Side-chain replacements in a nanobody against a bacterial CBS domain-containing protein

The target is a bacterial CBS domain-containing protein: MHTVKQILGQKESNEIWSIEPDATVLEAIQAMADKRAGALLVMEGSALKGIISERDYAREVILKGRSSKDTLVEEIMSTKLITAPSTQSVDASLAIMSTNHIRHLPIVDDDTVIGVLSLGDLVKDVISDQQSTIEQLENYIRG

The starting nanobody, numbered sequentially along its chain, is: DVQLVESGGGLVQPGGSLRLSCAASESISSIPVVAWYRQGPGEQRELVAVILSDGDADYADSVKGRFTISRDNAKNMVYLLMSNLRPEDTAVYYCNRDIDGPWGQGTQVTVSS

Structure prediction before any mutation:
């Protein structure tokens, strides 16, 4: 059973991408494109205020015919702050994300954001773990 | 910058189908959100469909159930499959990565009996 801490340690990059609440949505979507990230944490200083995602942009700006230049991040960001500690299991984290319909989970220890995991990060770990188990069993049988 | 080029427009009869293509000049995997827009004669440009980097999509109510947007990152393509076309779907169709960005020439779709 892997924990979220283990998954964060296995990522090639554990960079945390953030943006201010009074930034424009245009700035946010440009930052997401530059960083190849599906979401950004919305931070005011060290305080986590929300999350803004490609989905928020599509549904709250594009579909509603709003201008990304004239819309602030705080106007469309998700303020439903569902987080997990680094000791949380992968399975529990997937359940939390499914129940709350979120695709990005900030990892917070002692009020400090230490990373962000996507649904894809957690699913990749489940798949990789299954492959490793199969390989270990095959090697044992042959060995 | 990545350039997006529209193609696949034409003349079709009501009830017909047409597939539009949006070709990217570079890897489309670096464009997290791509949308199709259209502008009819004397009308304002309006959103038709949007697709996210993971393939999830949303549609304007006027085309929901009739149009399907898809992306093929390996081929650097975004598609709009239009079915059960109506005369009111007549427009120039554009794909764009930024609602405020520069617009291409688009591709004309004409639905007429």
């Amino acid at each position: 059973m892997h924990t979220v801490k283990q998954i964060l340690g296995q990522k090639e990059s554990n960079e945390i991408w953030s943006i201010e609440p009074d930034a424009t949505v245009l700035e946010a979507i440009q930052a997401m494109a530059d960083k190849r990230a599906g979401a950004l944490l919305v931070m005011e200083g060290s305080a986590l205020k929300g999350i803004i995602s490609e989905r928020d942009y599509a549904r709250e700006v594009i579909l509603k015919g709003r201008s990304s230049k004239d819309t602030l991040v705080e106007e469309i960001m998700s303020t439903k702050l569902i987080t997990a500690p680094s000791t949380q299991s992968v399975d529990a984290s997937l359940a939390i994300m499914s129940t709350n319909h979120i695709r990005h989970l900030p990892i917070v220890d002692d009020d400090t954001v230490i990373g962000v995991l996507s649904l894809g990060d957690l699913v990749k770990d489940v798949i990789s773990d299954q492959q490793s188990t199969i390989e270990q069993l095959e090697n044992y049988i042959r060995g | 910058d990545v350039q997006l080029v529209e193609s696949g427009g034409g003349l079709v009869q009501p009830g017909g189908s047409l597939r539009l293509s949006c070709a990217a000049s570079e890897s489309i995997s670096s464009i997290p959100v791509v949308a199709w827009y259209r502008q009819g004669p004397g009308e304002q440009r309006e959103l038709v469909a949007v697709i996210l980097s993971d393939g999830d999509a949303d549609y304007a109510d006027s085309v929901k159930g009739r149009f399907t947007i898809s992306r093929d990152n390996a081929k650097n393509m975004v598609y709009l499959l239009m079915s059960n076309l109506r005369p009111e779907d007549t427009a120039v169709y554009y794909c764009n990565r930024d609602i405020d960005g520069p617009w291409g020439q688009g591709t004309q779709v004409t639905v007429s009996s």

All structures and binding outcomes here are computed predictions, not experimental measurements.

The first mutant, L52I in the binder's CDR2, is predicted to bind more tightly. Leu52 packs against Glu54, Arg55 and Ala58 on a target helix, whereas isoleucine keeps only Glu54 and Arg55. Its branch near the backbone may fit better, though the contacts do not explain the gain. This mutant becomes the running best.

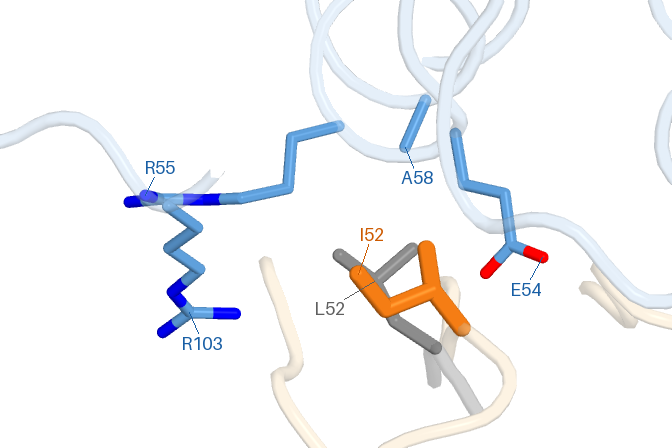
L52I beside target Glu54, Arg55 and Ala58, with the old side chain gray, the new one orange and target residues blue. Only one of the repeated predictions is pictured each time, with dashes for its possible hydrogen bonds; the discussion ignores those that don't recur across predictions.

With S53K in CDR2, predicted binding is much weaker. Ser53 hydrogen-bonds to target Glu54 through both side chain and backbone. Lysine substitutes a salt bridge, while binder Pro32 loses target Ala33 and binder Asp56 loses target Arg59. A complementary charge apparently cannot make up for a small residue's close fit.

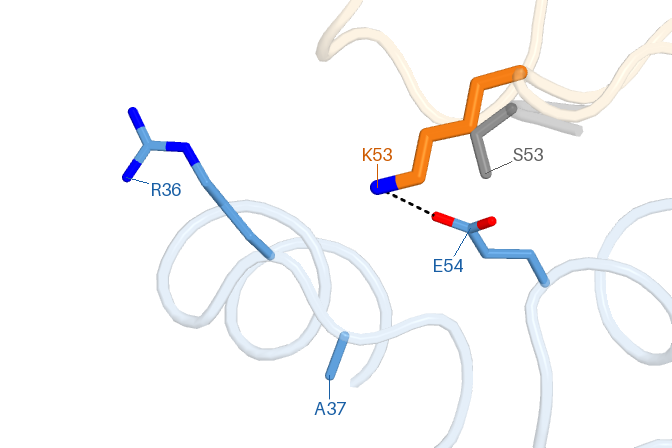
S53K with target Arg36, Ala37 and Glu54.

S29P+A35V+D54Y+R97G sends computed binding sharply down. No reliable pose emerges. In the running best, Ser29 and Ala35 in CDR1 only graze the target, but Asp54 in CDR2 pairs with target Arg103, and Arg97 in CDR3 makes a backbone hydrogen bond to target Tyr57. Disturbing these polar contacts may matter, but no single replacement can be blamed.

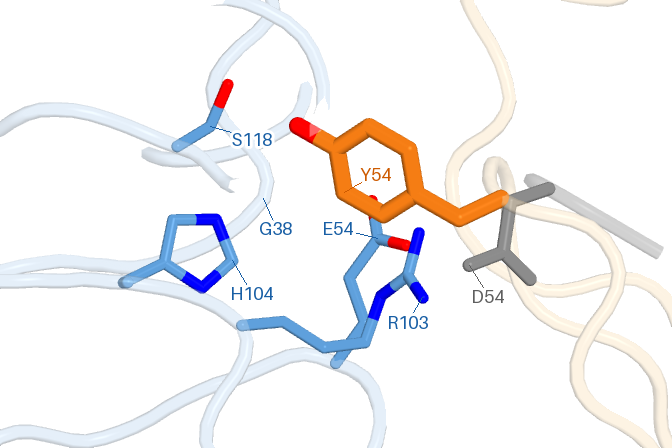
D54Y with target Glu54, Arg103 and His104.

D58F in CDR2 is predicted to be tolerated, with little net change. Asp58 forms a salt bridge with target Arg59 and touches Leu63. Phenylalanine lies against target Arg55, Ala58, Arg59 and Leu63, and binder Asp56 also loses its bridge to Arg59. Broader packing seems to offset the lost charge pairing. The running best stays as it is.

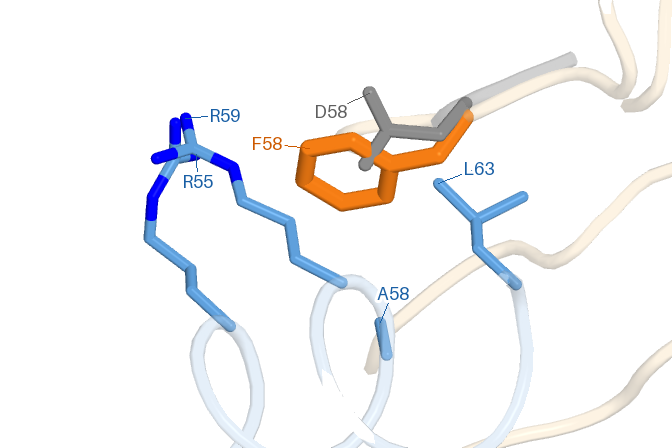
D58F with target Arg55, Ala58, Arg59 and Leu63.

V50A+D54W+D58V+I99D is predicted to be very damaging. The model cannot place this mutant with confidence. Its replacements shrink Val50 in CDR2, which covers target Ala58, Ile62 and Leu63, remove the acids paired with Arg103 and Arg59, and put a charge where binder Ile99 meets target Gly65. Any of these could contribute.

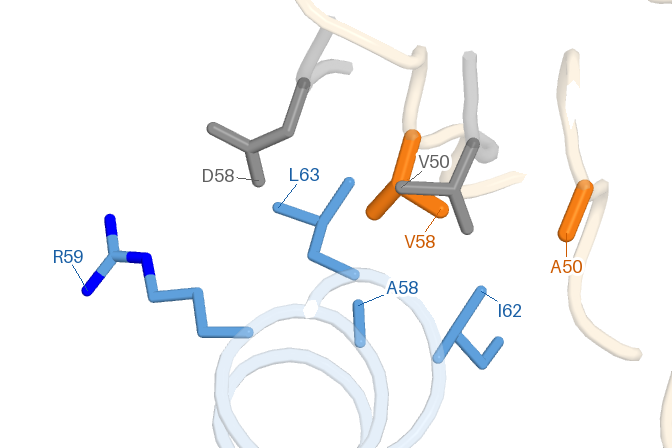
D58V and V50A with target Ala58, Arg59, Ile62 and Leu63.

S30N in CDR1 leaves predicted binding about the same. Serine brushes target Ala33, and asparagine brushes Arg36 as well, while binder Val50 slips off target Leu63. Such glancing contacts probably contribute little.

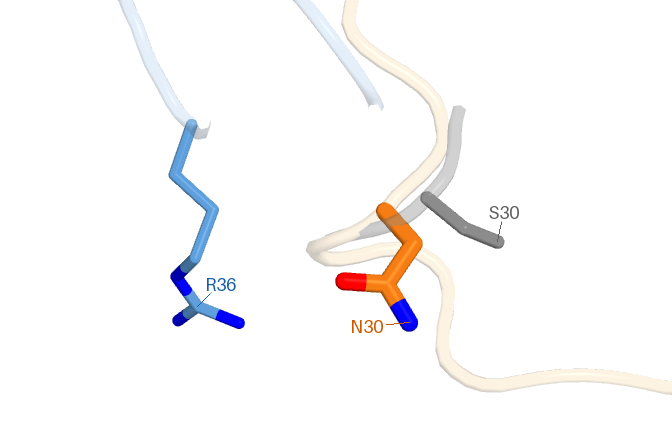
S30N beside target Arg36.

Computed binding is likewise steady with S29V. Valine, like serine, only skims Arg36 in a target loop, so the added hydrophobic surface seems to find little to cover.

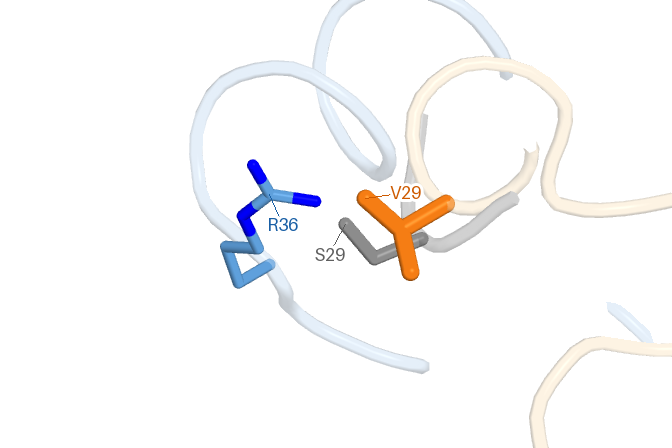
S29V beside target Arg36.

S29D also makes no real difference to predicted binding. The aspartate stays at the fringe of target Arg36 without forming a salt bridge: a nearby opposite charge does not guarantee a pair. None of these CDR1 replacements is kept.

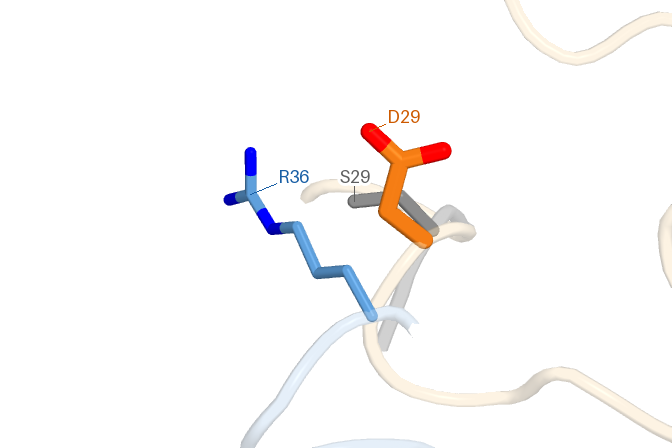
S29D beside target Arg36.

S53R+D56I+D58K+D100N is predicted to bind far more weakly. Binder Arg53 trades serine's hydrogen bonds with target Glu54 for a salt bridge and reaches Arg36 and the Ala37 backbone. Ile56 gives up aspartate's bridges to target Arg55, Arg59 and Arg103, and Lys58 loses the one to Arg59. Asn100 in CDR3 still hydrogen-bonds to target Ser67. A plausible cause is that CDR2 turns positive while facing an arginine-rich surface.

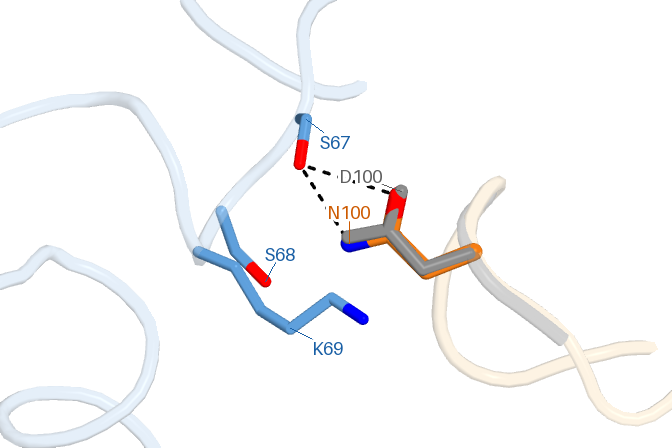
D100N with target Ser67, Ser68 and Lys69.

On its own, D56V in CDR2 is predicted to weaken binding greatly. Aspartate engages target Arg55, Arg59 and Arg103, whereas valine makes only faint contact with Arg55. This single replacement points to an acid at position 56 as an anchor of the interface.

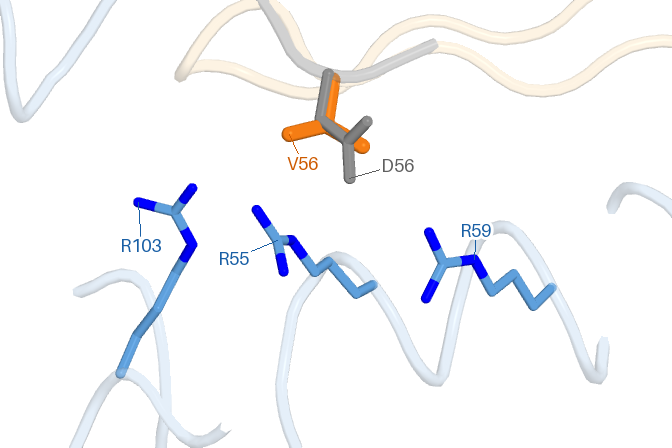
D56V with target Arg55, Arg59 and Arg103.

Computed binding goes down with P32A in CDR1. Proline rests on target Ile29, Ala33 and Glu54, and alanine retains only Glu54. The ring probably supplies useful nonpolar surface and may also steady the loop.

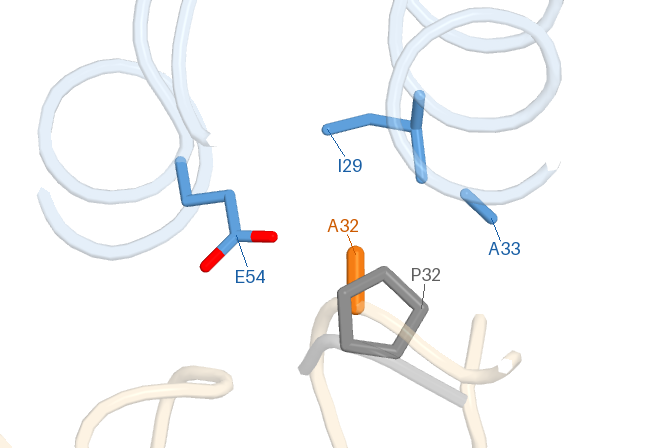
P32A with target Ile29, Ala33 and Glu54.

For S29G+D56Y+I99L+D100G, predicted binding is far weaker. Binder Tyr56 lies against target Arg55 and Arg59 without aspartate's salt bridges. Neither glycine holds a steady contact, so position 100 lets go of target Ser67 and Lys69, while Leu99 shifts from target Gly65 to Ile29. Binder Pro32, Asp58 and Arg97 also lose contacts. The result agrees with D56V, though the other replacements may share the blame.

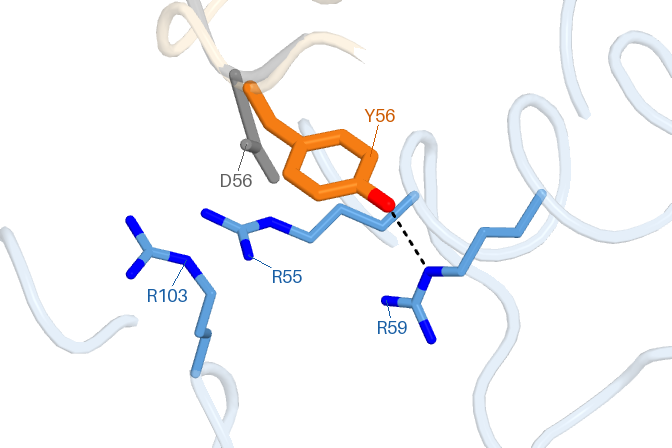
D56Y with target Arg55, Arg59 and Arg103.

D54Q in CDR2 is predicted to be damaging. Neutral glutamine loses aspartate's salt bridge with target Arg103 and merely grazes target Glu54, and binder Asp56 parts from Arg59. Polarity without charge seems insufficient here.

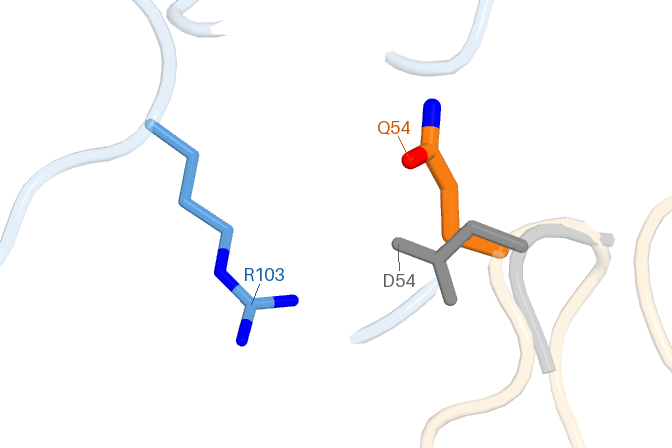
D54Q beside target Arg103.

The D100H mutant is predicted to bind more weakly. Asp100 hydrogen-bonds to and packs against target Ser67, and also touches Lys69. Histidine keeps Lys69 but leaves Ser67 for a hydrogen bond to Ser68. A compact acid may better suit this stretch of hydroxyls next to a lysine.

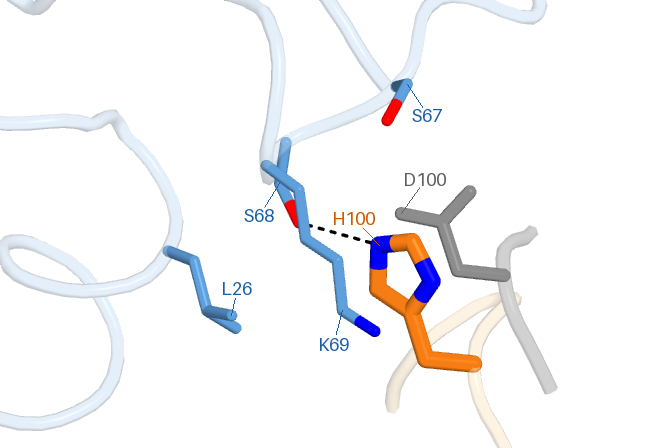
D100H with target Ser67, Ser68 and Lys69.

With S53F+D54A+D58N+D100P, computed binding drops steeply. The binder's placement is too uncertain to read new contacts. The replaced residues had supplied hydrogen bonds to target Glu54 and Ser67 and salt bridges to Arg103 and Arg59, so much of the polar network is probably disrupted at once.

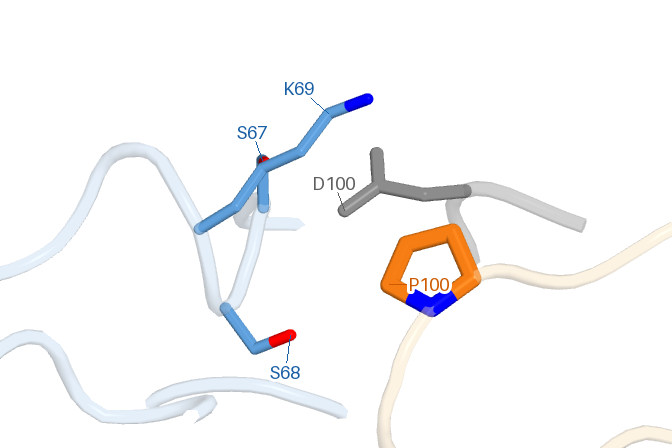
D100P, with the mutant laid onto the earlier design's pose, beside target Ser67, Ser68 and Lys69.

S29F+D56E+D58F+G101Y is predicted to strengthen binding. Binder Glu56 keeps the bridges to target Arg55 and Arg103, drops the one to Arg59, and packs along Arg55. Phe58 again trades its bridge for packing across target Arg55, Ala58, Arg59 and Leu63. Tyr101 in CDR3 reaches target Leu26, where glycine had no lasting contact, and Phe29 only brushes Arg36. Binder Asp98, Ile99 and Asp100 gain contacts with target Ile62, Ser67 and Ser68, respectively, while Pro32 loses Glu54.

Since D58F alone changes little, the gain presumably needs the other replacements, but their shares cannot be separated. All four are carried into the new running best.

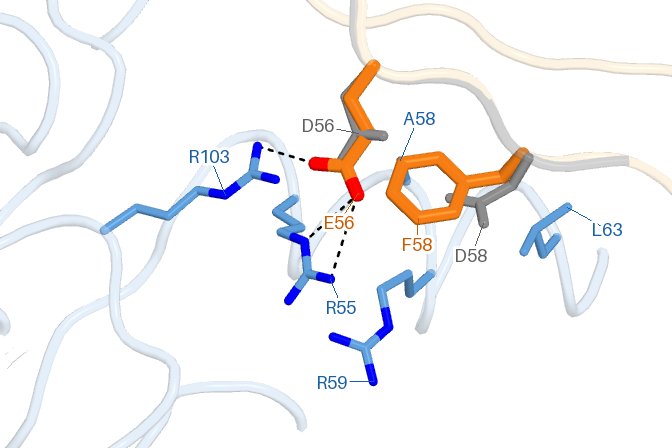
D58F and D56E with target Arg55, Ala58, Arg59, Leu63 and Arg103.

Predicted binding is weaker with S30E+P32L+V50A+Y59W. Binder Leu32 extends proline's contact with target Ala33 to Ile29, Met32 and Glu54. Ala50, however, barely reaches Ile62, where valine covered Ala58, Ile62 and Leu63. Glu30 remains marginal, Trp59 in CDR2 loses tyrosine's light touch on target Leu63, and binder Val33 and Ile52 lose target Glu54 and Arg55, respectively. Thinner packing on that helix may outweigh the new contacts, though no replacement is isolated.

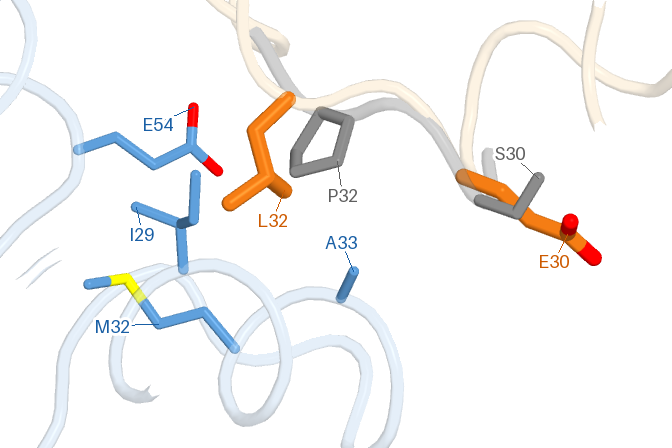
P32L and S30E with target Ile29, Met32, Ala33 and Glu54.

I52W+E56D+F58G+Y101Q is predicted to weaken binding severely. No dependable pose is found. Tryptophan may crowd the site where Ile52 meets target Glu54 and Arg55, glycine removes the ring of Phe58, and glutamine replaces the ring on target Leu26. Aspartate at 56 is a less likely cause, since earlier designs accommodate it.

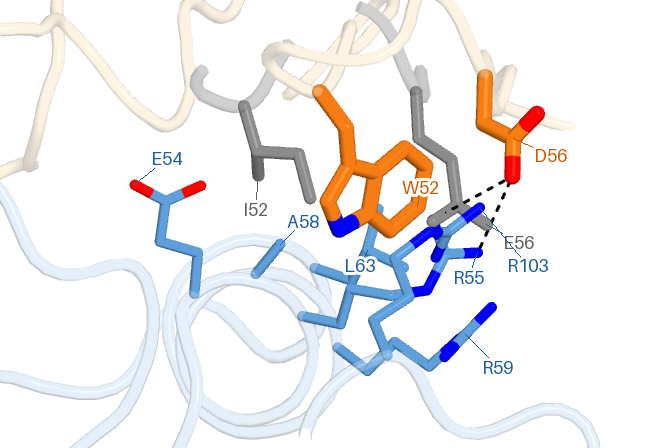
I52W and E56D with target Glu54, Arg55, Ala58, Arg59, Leu63 and Arg103.

The best design overall is S29F+L52I+D56E+D58F+G101Y, with a confidently modelled interface and far stronger predicted binding than the start. Its sequence is: DVQLVESGGGLVQPGGSLRLSCAASESIFSIPVVAWYRQGPGEQRELVAVIISDGEAFYADSVKGRFTISRDNAKNMVYLLMSNLRPEDTAVYYCNRDIDYPWGQGTQVTVSS

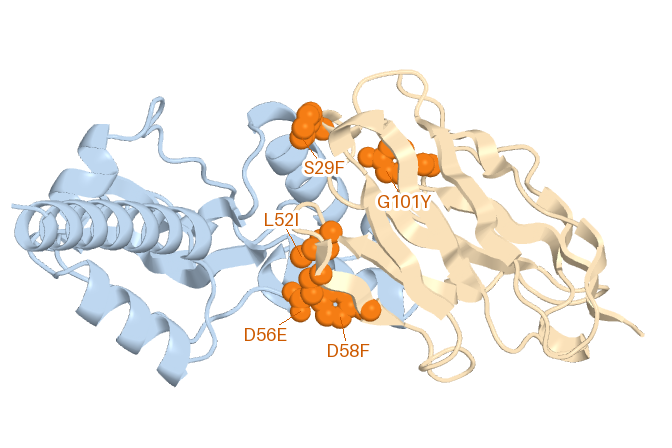
The final complex, with the target pale blue, the binder pale orange and side chains that differ from the start as orange spheres.

The predictions favor a binder that meets the target's arginines with acids: aspartate at 54 for Arg103, and glutamate or aspartate at 56 for Arg55 and Arg103. They favor a small hydrogen-bonding serine at 53 for target Glu54, and aspartate at 100 for target Ser67, Ser68 and Lys69. In the best design, binder Asp98 adds hydrogen bonds to target Tyr57 and Ser68.

Nonpolar side chains complete the modelled interface. Binder Pro32 sits on target Ala33, Val33 on Glu54 and Tyr57, Ile52 on Glu54 and Arg55, and framework Leu47 with Val50 on Ile62 and Leu63. Position 58 accepts either aspartate or a phenylalanine spread along the target helix, and Tyr101 on target Leu26 belongs to the best combination, though it is never tried alone. Binder positions 29 and 30 appear permissive. The predictions argue against neutralizing 54 or 56, placing a long basic residue at 53, shrinking Pro32, putting histidine at 100 and, less certainly, trimming Val50.